Interviewer: The target is a DUF1330 domain-containing protein from Alphaproteobacteria: MIYATVELTITAPESFAAYGAKAGPALSKYGGQPIAMSGEAIRIEGDAPVPSRAVILSFPDKEAALGWINDPEFAEIHALRRGSGQSEILLLA

The starting minibinder is: SEALIKFYKENDDFLLELAESLAEKYGPDAMFWAGMRMAASGKPPDMSKEEIRAAYEEIAEEYARMQ

A model of the two together, with the target as the first chain:
């Protein structure tokens, strides 16, 4: 099992809502699961802005996580997330 | 997974209306959490719309309570 951090700063709420309605199938195909989320994350250390949303994802392995982000079948869905604002994803490899 | 993709395409209006209702009732974070959990389960194609609504509400309420 491998984990990723997702930090989203949302400036286009309609694009984010569309992403939320459509994001599930991409996760399901690659065994991805949201295991934690906050819309009120607190930065305990550091100077970076606090994101609008912070999520912890799990995947079975690294190949599943990279498959999820790179599968052209879901490119339009990932574009909705990226178009909703700023999206930062770190895979904890 | 193919069945889930087809379900989302064919039921886009239902899912958007459900998401809006839950966001109003439990807040947008609870709605988003419930949506991601339900879709990651792969279960919606095997459920009635009434069952989907009930499961979404249960997950959204649990998230909101834990805040």
């Amino acid at each position: 099992m491998i984990y990723a951090t997702v930090e989203l700063t949302i400036t286009a709420p309609e694009s984010f809502a569309a992403y939320g309605a459509k994001a599930g199938p991409a996760l399901s195909k690659y065994g991805g699961q949201p295991i934690a989320m906050s819309g009120e994350a607190i930065r305990i250390e550091g100077d970076a802005p606090v994101p609008s949303r912070a999520v912890i994802l799990s995947f079975p392995d690294k190949e599943a996580a990279l498959g999820w982000i790179n599968d052209p079948e879901f490119a339009e869905i990932h574009a909705l997330r990226r178009g909703s604002g700023q999206s930062e994803i770190l895979l904890l490899a | 997974s193919e069945a889930l993709i087809k379900f989302y395409k064919e039921n886009d209006d239902f899912l958007l209306e459900l998401a809006e209702s839950l966001a109003e009732k439990y807040g947008p974070d609870a709605m988003f959490w419930a949506g991601m959990r339900m879709a990651a389960s792969g279960k919606p194609p095997d459920m009635s719309k009434e069952e989907i609504r009930a499961a979404y509400e249960e997950i959204a309420e649990e998230y909101a309570r834990m805040q």

Designer: All structures and mutation outcomes here are computed predictions, not measurements.

Interviewer: Suppose the binder takes P28L. Is that an upgrade?

Designer: Yes, a predicted upgrade, and it becomes the incumbent, the best design so far. In helix 2, proline only grazes target R53, whereas leucine nestles against target P13 and F16, a hydrophobic patch that probably suits its longer reach. Helix 1 also gains contacts, including a salt bridge from binder D12 to target K22, though binder R37 leaves target P34.

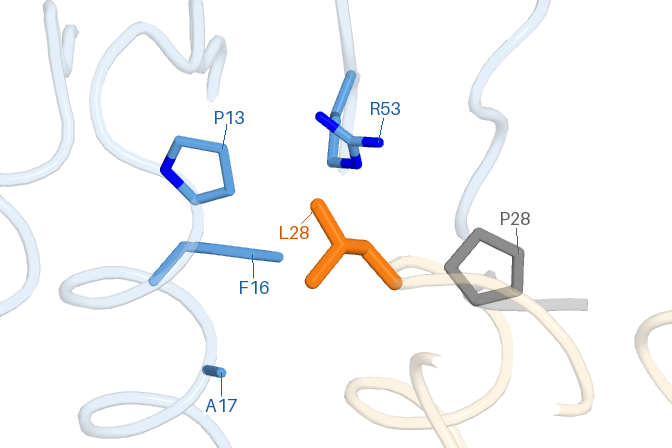
P28L beside target P13, F16 and R53, with the old side chain gray, the new one orange and target residues blue. Here and below, any dashes link polar atoms that lie close in one sampled model; only those that persist from model to model count as bonds in the text.

Interviewer: Does Y8L make it a weaker binder?

Designer: Yes, weaker in the prediction. The helix 1 tyrosine rests on target P25, and with leucine no reliable docking emerges. Aromatic rings stack well against proline, which may be what leucine misses.

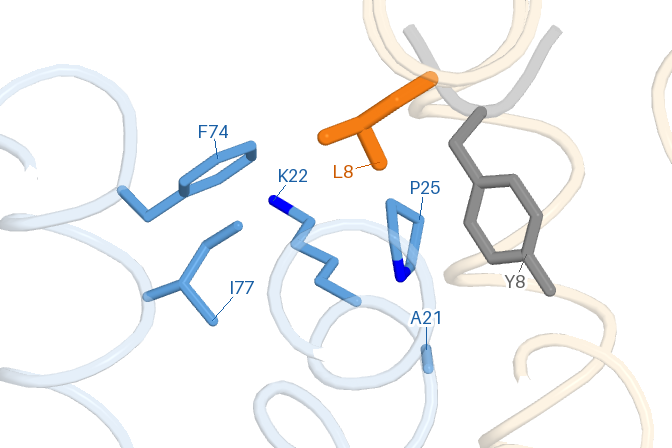
Y8L near target A21, K22 and P25.

Interviewer: With D29P, is binding increased, decreased or unchanged?

Designer: Predicted binding is sharply decreased. The helix 2 aspartate forms a salt bridge with target R53, while the proline variant has no dependable placement. Proline removes the charge and may also strain the backbone.

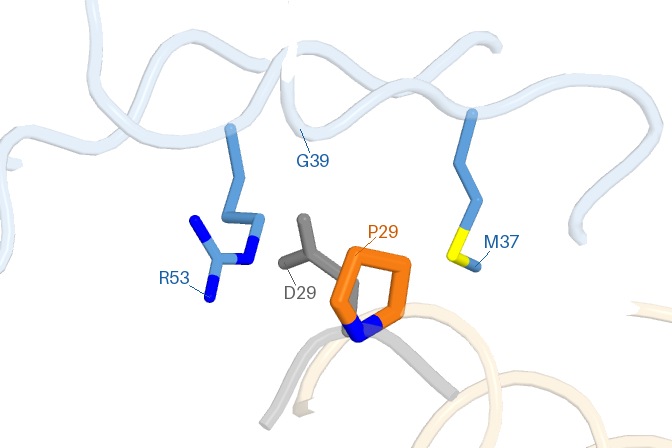
D29P near target M37, G39 and R53.

Interviewer: What is the expected effect of L28K?

Designer: Negative. Leucine lies against target P13 and F16, and lysine leaves the docking uncertain, plausibly because burying a charge there is costly.

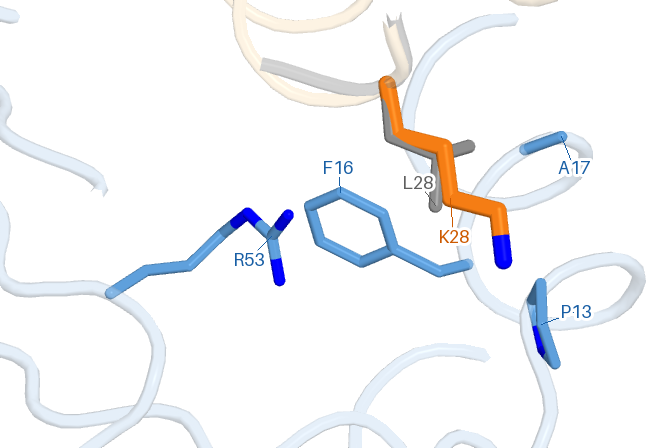
L28K overlaid on the incumbent's pose, near target P13 and F16.

Interviewer: Is M36R a gain or a loss?

Designer: A large predicted loss. The helix 2 methionine fits among target A23, L27 and P34, all nonpolar. Arginine yields no convincing complex, suggesting that this surface cannot accommodate its bulky, charged tip.

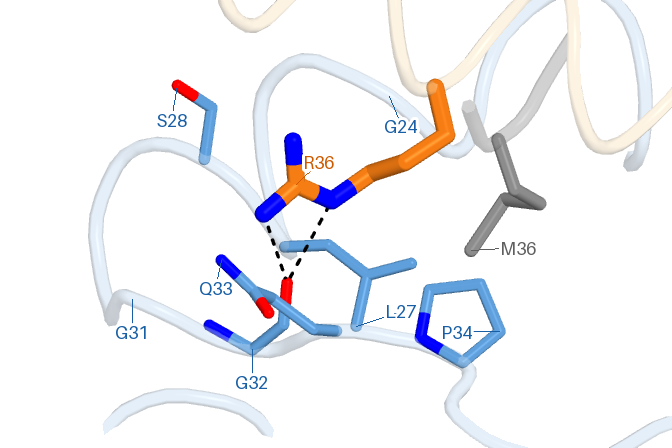
M36R near target G24, L27 and P34.

Interviewer: Could S1N cost the binder some grip?

Designer: No, the modelled grip stays about the same, and the incumbent stands. The terminal serine brushes target S28 and K29. Asparagine lies against both and hydrogen bonds to S28, but bonds at a flexible end may merely replace bonds to water.

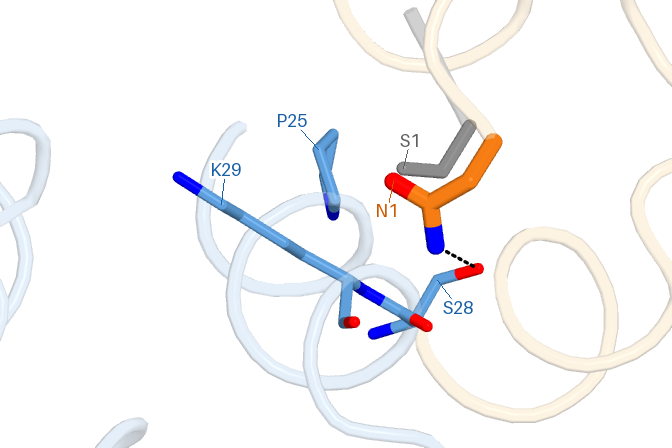
S1N near target P25, S28 and K29.

Interviewer: Would R53V, in the binder's own helix 3, be an upgrade?

Designer: Yes, a computed upgrade, and it is carried forward. Neither arginine nor valine keeps any steady contact with the target, so the contacts don't explain it.

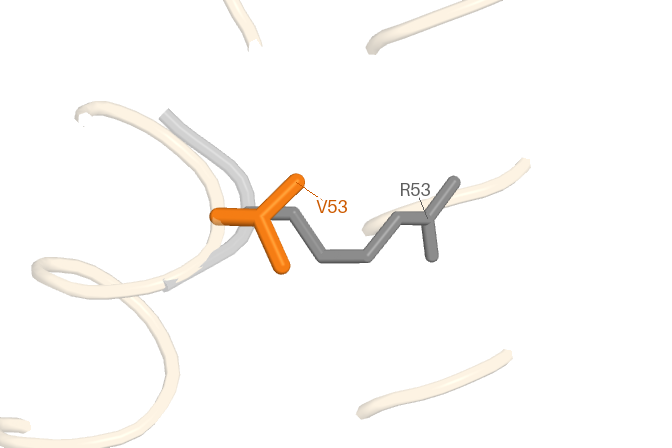
Binder R53V, with no target residue close enough to draw.

Interviewer: Do L28M and D29I together weaken binding?

Designer: Yes, it is predicted to be far weaker. Methionine keeps leucine's contacts with target P13 and F16. Isoleucine still touches target R53 but loses the salt bridge and target M37, while binder W33 slips off target A36. The missing charge is the likeliest cause, though the pair doesn't isolate it.

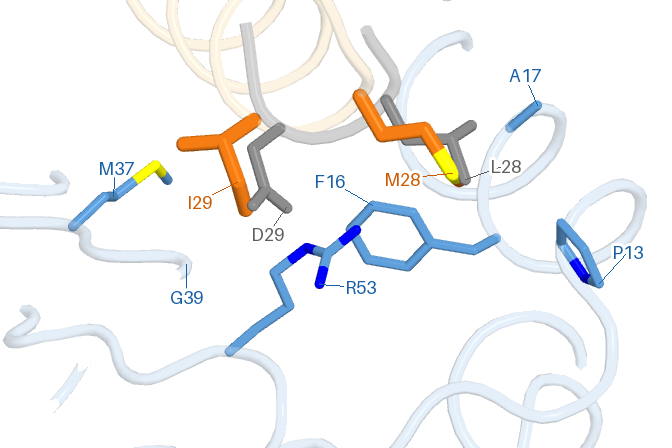
L28M and D29I near target P13, F16, M37 and R53.

Interviewer: How would you classify binding after I5E?

Designer: Essentially unchanged in the prediction, so the incumbent stays. This helix 1 position trades target F74 for target K29. Binder A40 gains a backbone hydrogen bond to target Q33 while binder L4 leaves target P25, and these shifts may cancel.

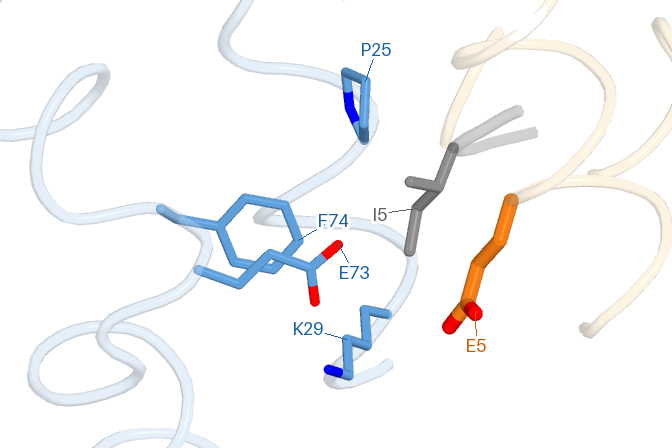
I5E near target P25, K29 and F74.

Interviewer: In brief, what is the expected effect of L15K with L28K?

Designer: Strongly negative. Binder L15, in helix 1, only skims target A21, while L28 covers target P13 and F16. With both lysines, the binder finds no reliable position. L28K was already unfavorable alone in an earlier incumbent, and the share due to L15K is unclear.

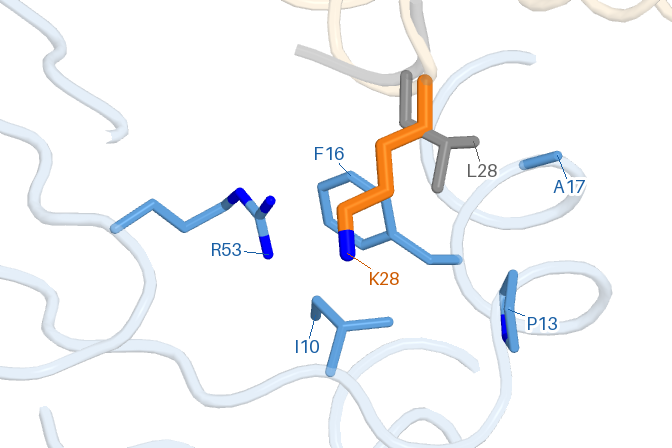
L28K from the paired variant, overlaid on the incumbent's pose near target I10, P13 and F16.

Interviewer: Is A39G a gain or a loss?

Designer: A large predicted gain, giving a new incumbent. In helix 2, alanine presses on target G24 and makes a backbone hydrogen bond to target S28, while glycine hardly meets either. Losing the methyl group may let neighbors settle closer: binder A40 gains target L27 and a backbone hydrogen bond to Q33, and binder Y8 reaches target K22. Binder A19 and M31 give up target A21 and G20, respectively.

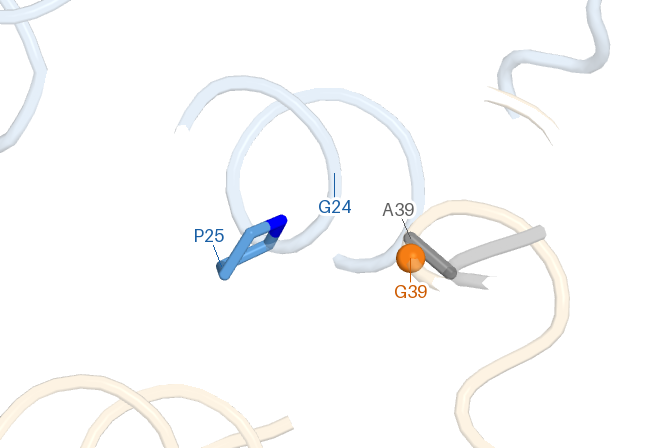
A39G near target G24 and P25.

Interviewer: Could G35A with A64L loosen the grip?

Designer: No, the modelled grip tightens, and both are kept. In helix 2, alanine rests on target G20, which glycine scarcely reached, perhaps filling a small gap and steadying the helix. Position 64, in helix 3, has no lasting target contact either way. Helix 1 gains contacts with target A18, A21 and G24, while helix 2 loses some with target A17 and L27. Neither mutation can take sole credit.

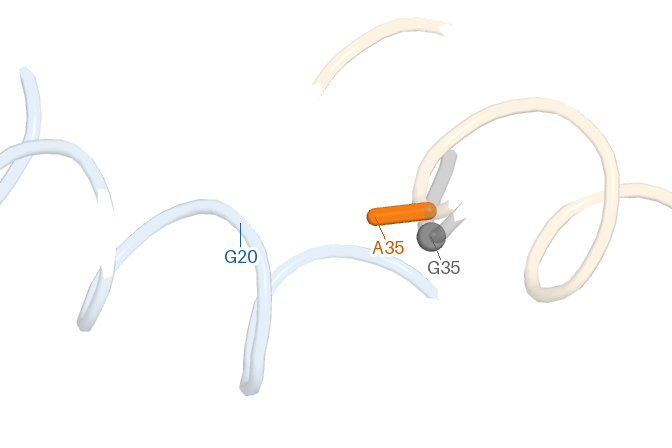
G35A beside target G20.

Interviewer: Suppose W33F goes in. Is that an upgrade?

Designer: No, a predicted downgrade. The helix 2 tryptophan spans target strand residues P34, I35, A36 and M37. Phenylalanine keeps only M37, apparently too small to cover the stretch. Binder L28 also loses target I10 and P13.

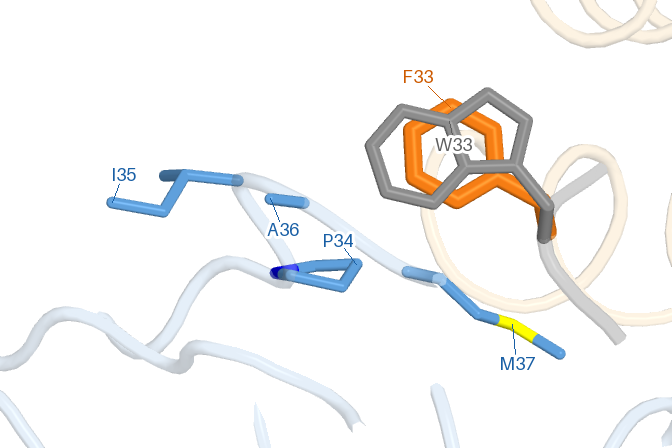
W33F along target P34, I35, A36 and M37.

Interviewer: Does M31D make the binder weaker?

Designer: Yes, far weaker by prediction. This helix 2 methionine sits against target F16 and A17, and aspartate gives no trustworthy docking. A short, charged side chain probably pays heavily for leaving water to face those nonpolar groups.

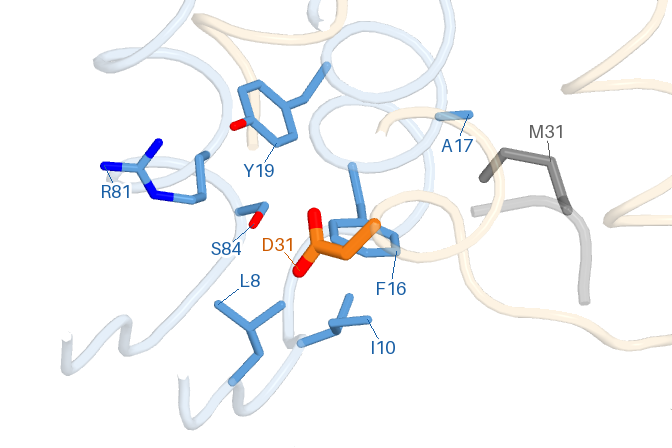
M31D overlaid on the incumbent's pose, near target F16, A17 and Y19.

Interviewer: Does A35S leave binding increased, decreased or unchanged?

Designer: About unchanged, as computed, so alanine stays. Both side chains touch target G20, suggesting that small size matters more here than polarity.

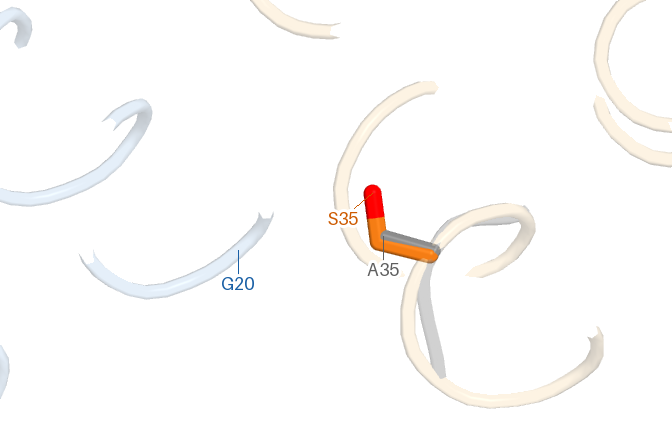
A35S beside target G20.

Interviewer: And the expected effect of Q67Y?

Designer: Negative. The terminal glutamine grazes target M37, S38 and G39, and tyrosine merely brushes target E40. Binder M31 loses target F16, which may contribute, but the faint local contacts explain little.

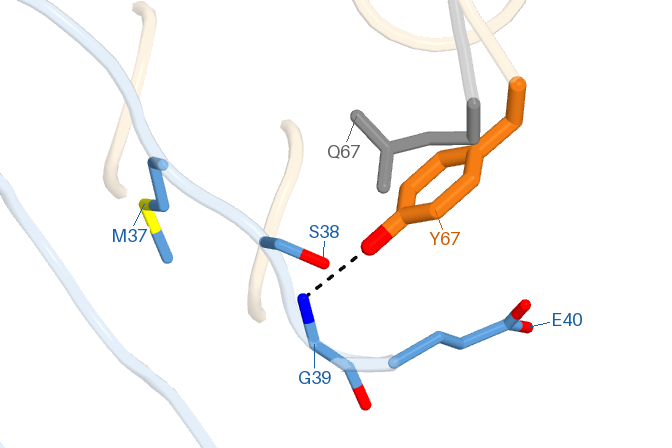
Q67Y near target M37, S38, G39 and E40.

Interviewer: Which design comes out best overall?

Designer: The one carrying P28L, G35A, A39G, R53V and A64L, predicted to bind far better than the start, with a confidently modelled interface: SEALIKFYKENDDFLLELAESLAEKYGLDAMFWAAMRMGASGKPPDMSKEEIVAAYEEIAEEYLRMQ

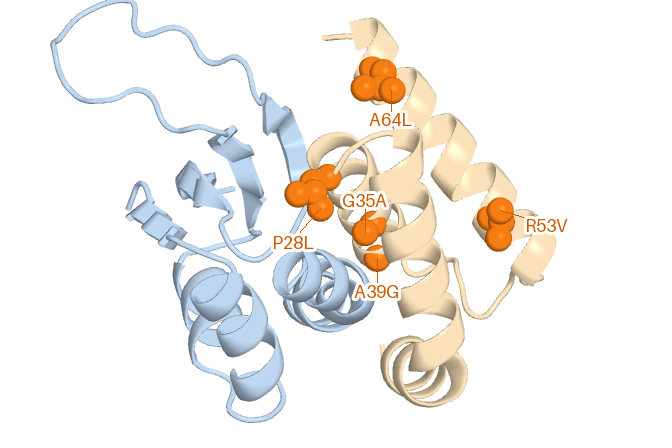
The final complex, with the target pale blue, the binder pale orange and side chains that differ from the start as orange spheres.

Interviewer: What does this target want from a binder?

Designer: The predictions favor a mostly hydrophobic helix 2, with binder L28, M31 and F32 around target F16, the broad ring of W33 along target P34 to M37, and M36 against target L27, P34 and V55. They also favor an acidic residue at binder 29 to pair with target R53, and an aromatic at binder 8 over target P25. Small residues suit the spots facing the target's helical glycines: alanine or serine at binder 35, and glycine at 39.

They argue against lysine at binder 28, aspartate at 31 and arginine at 36, all charges facing nonpolar surface, and against removing the acid at 29 or shrinking the side chains at 8 and 33.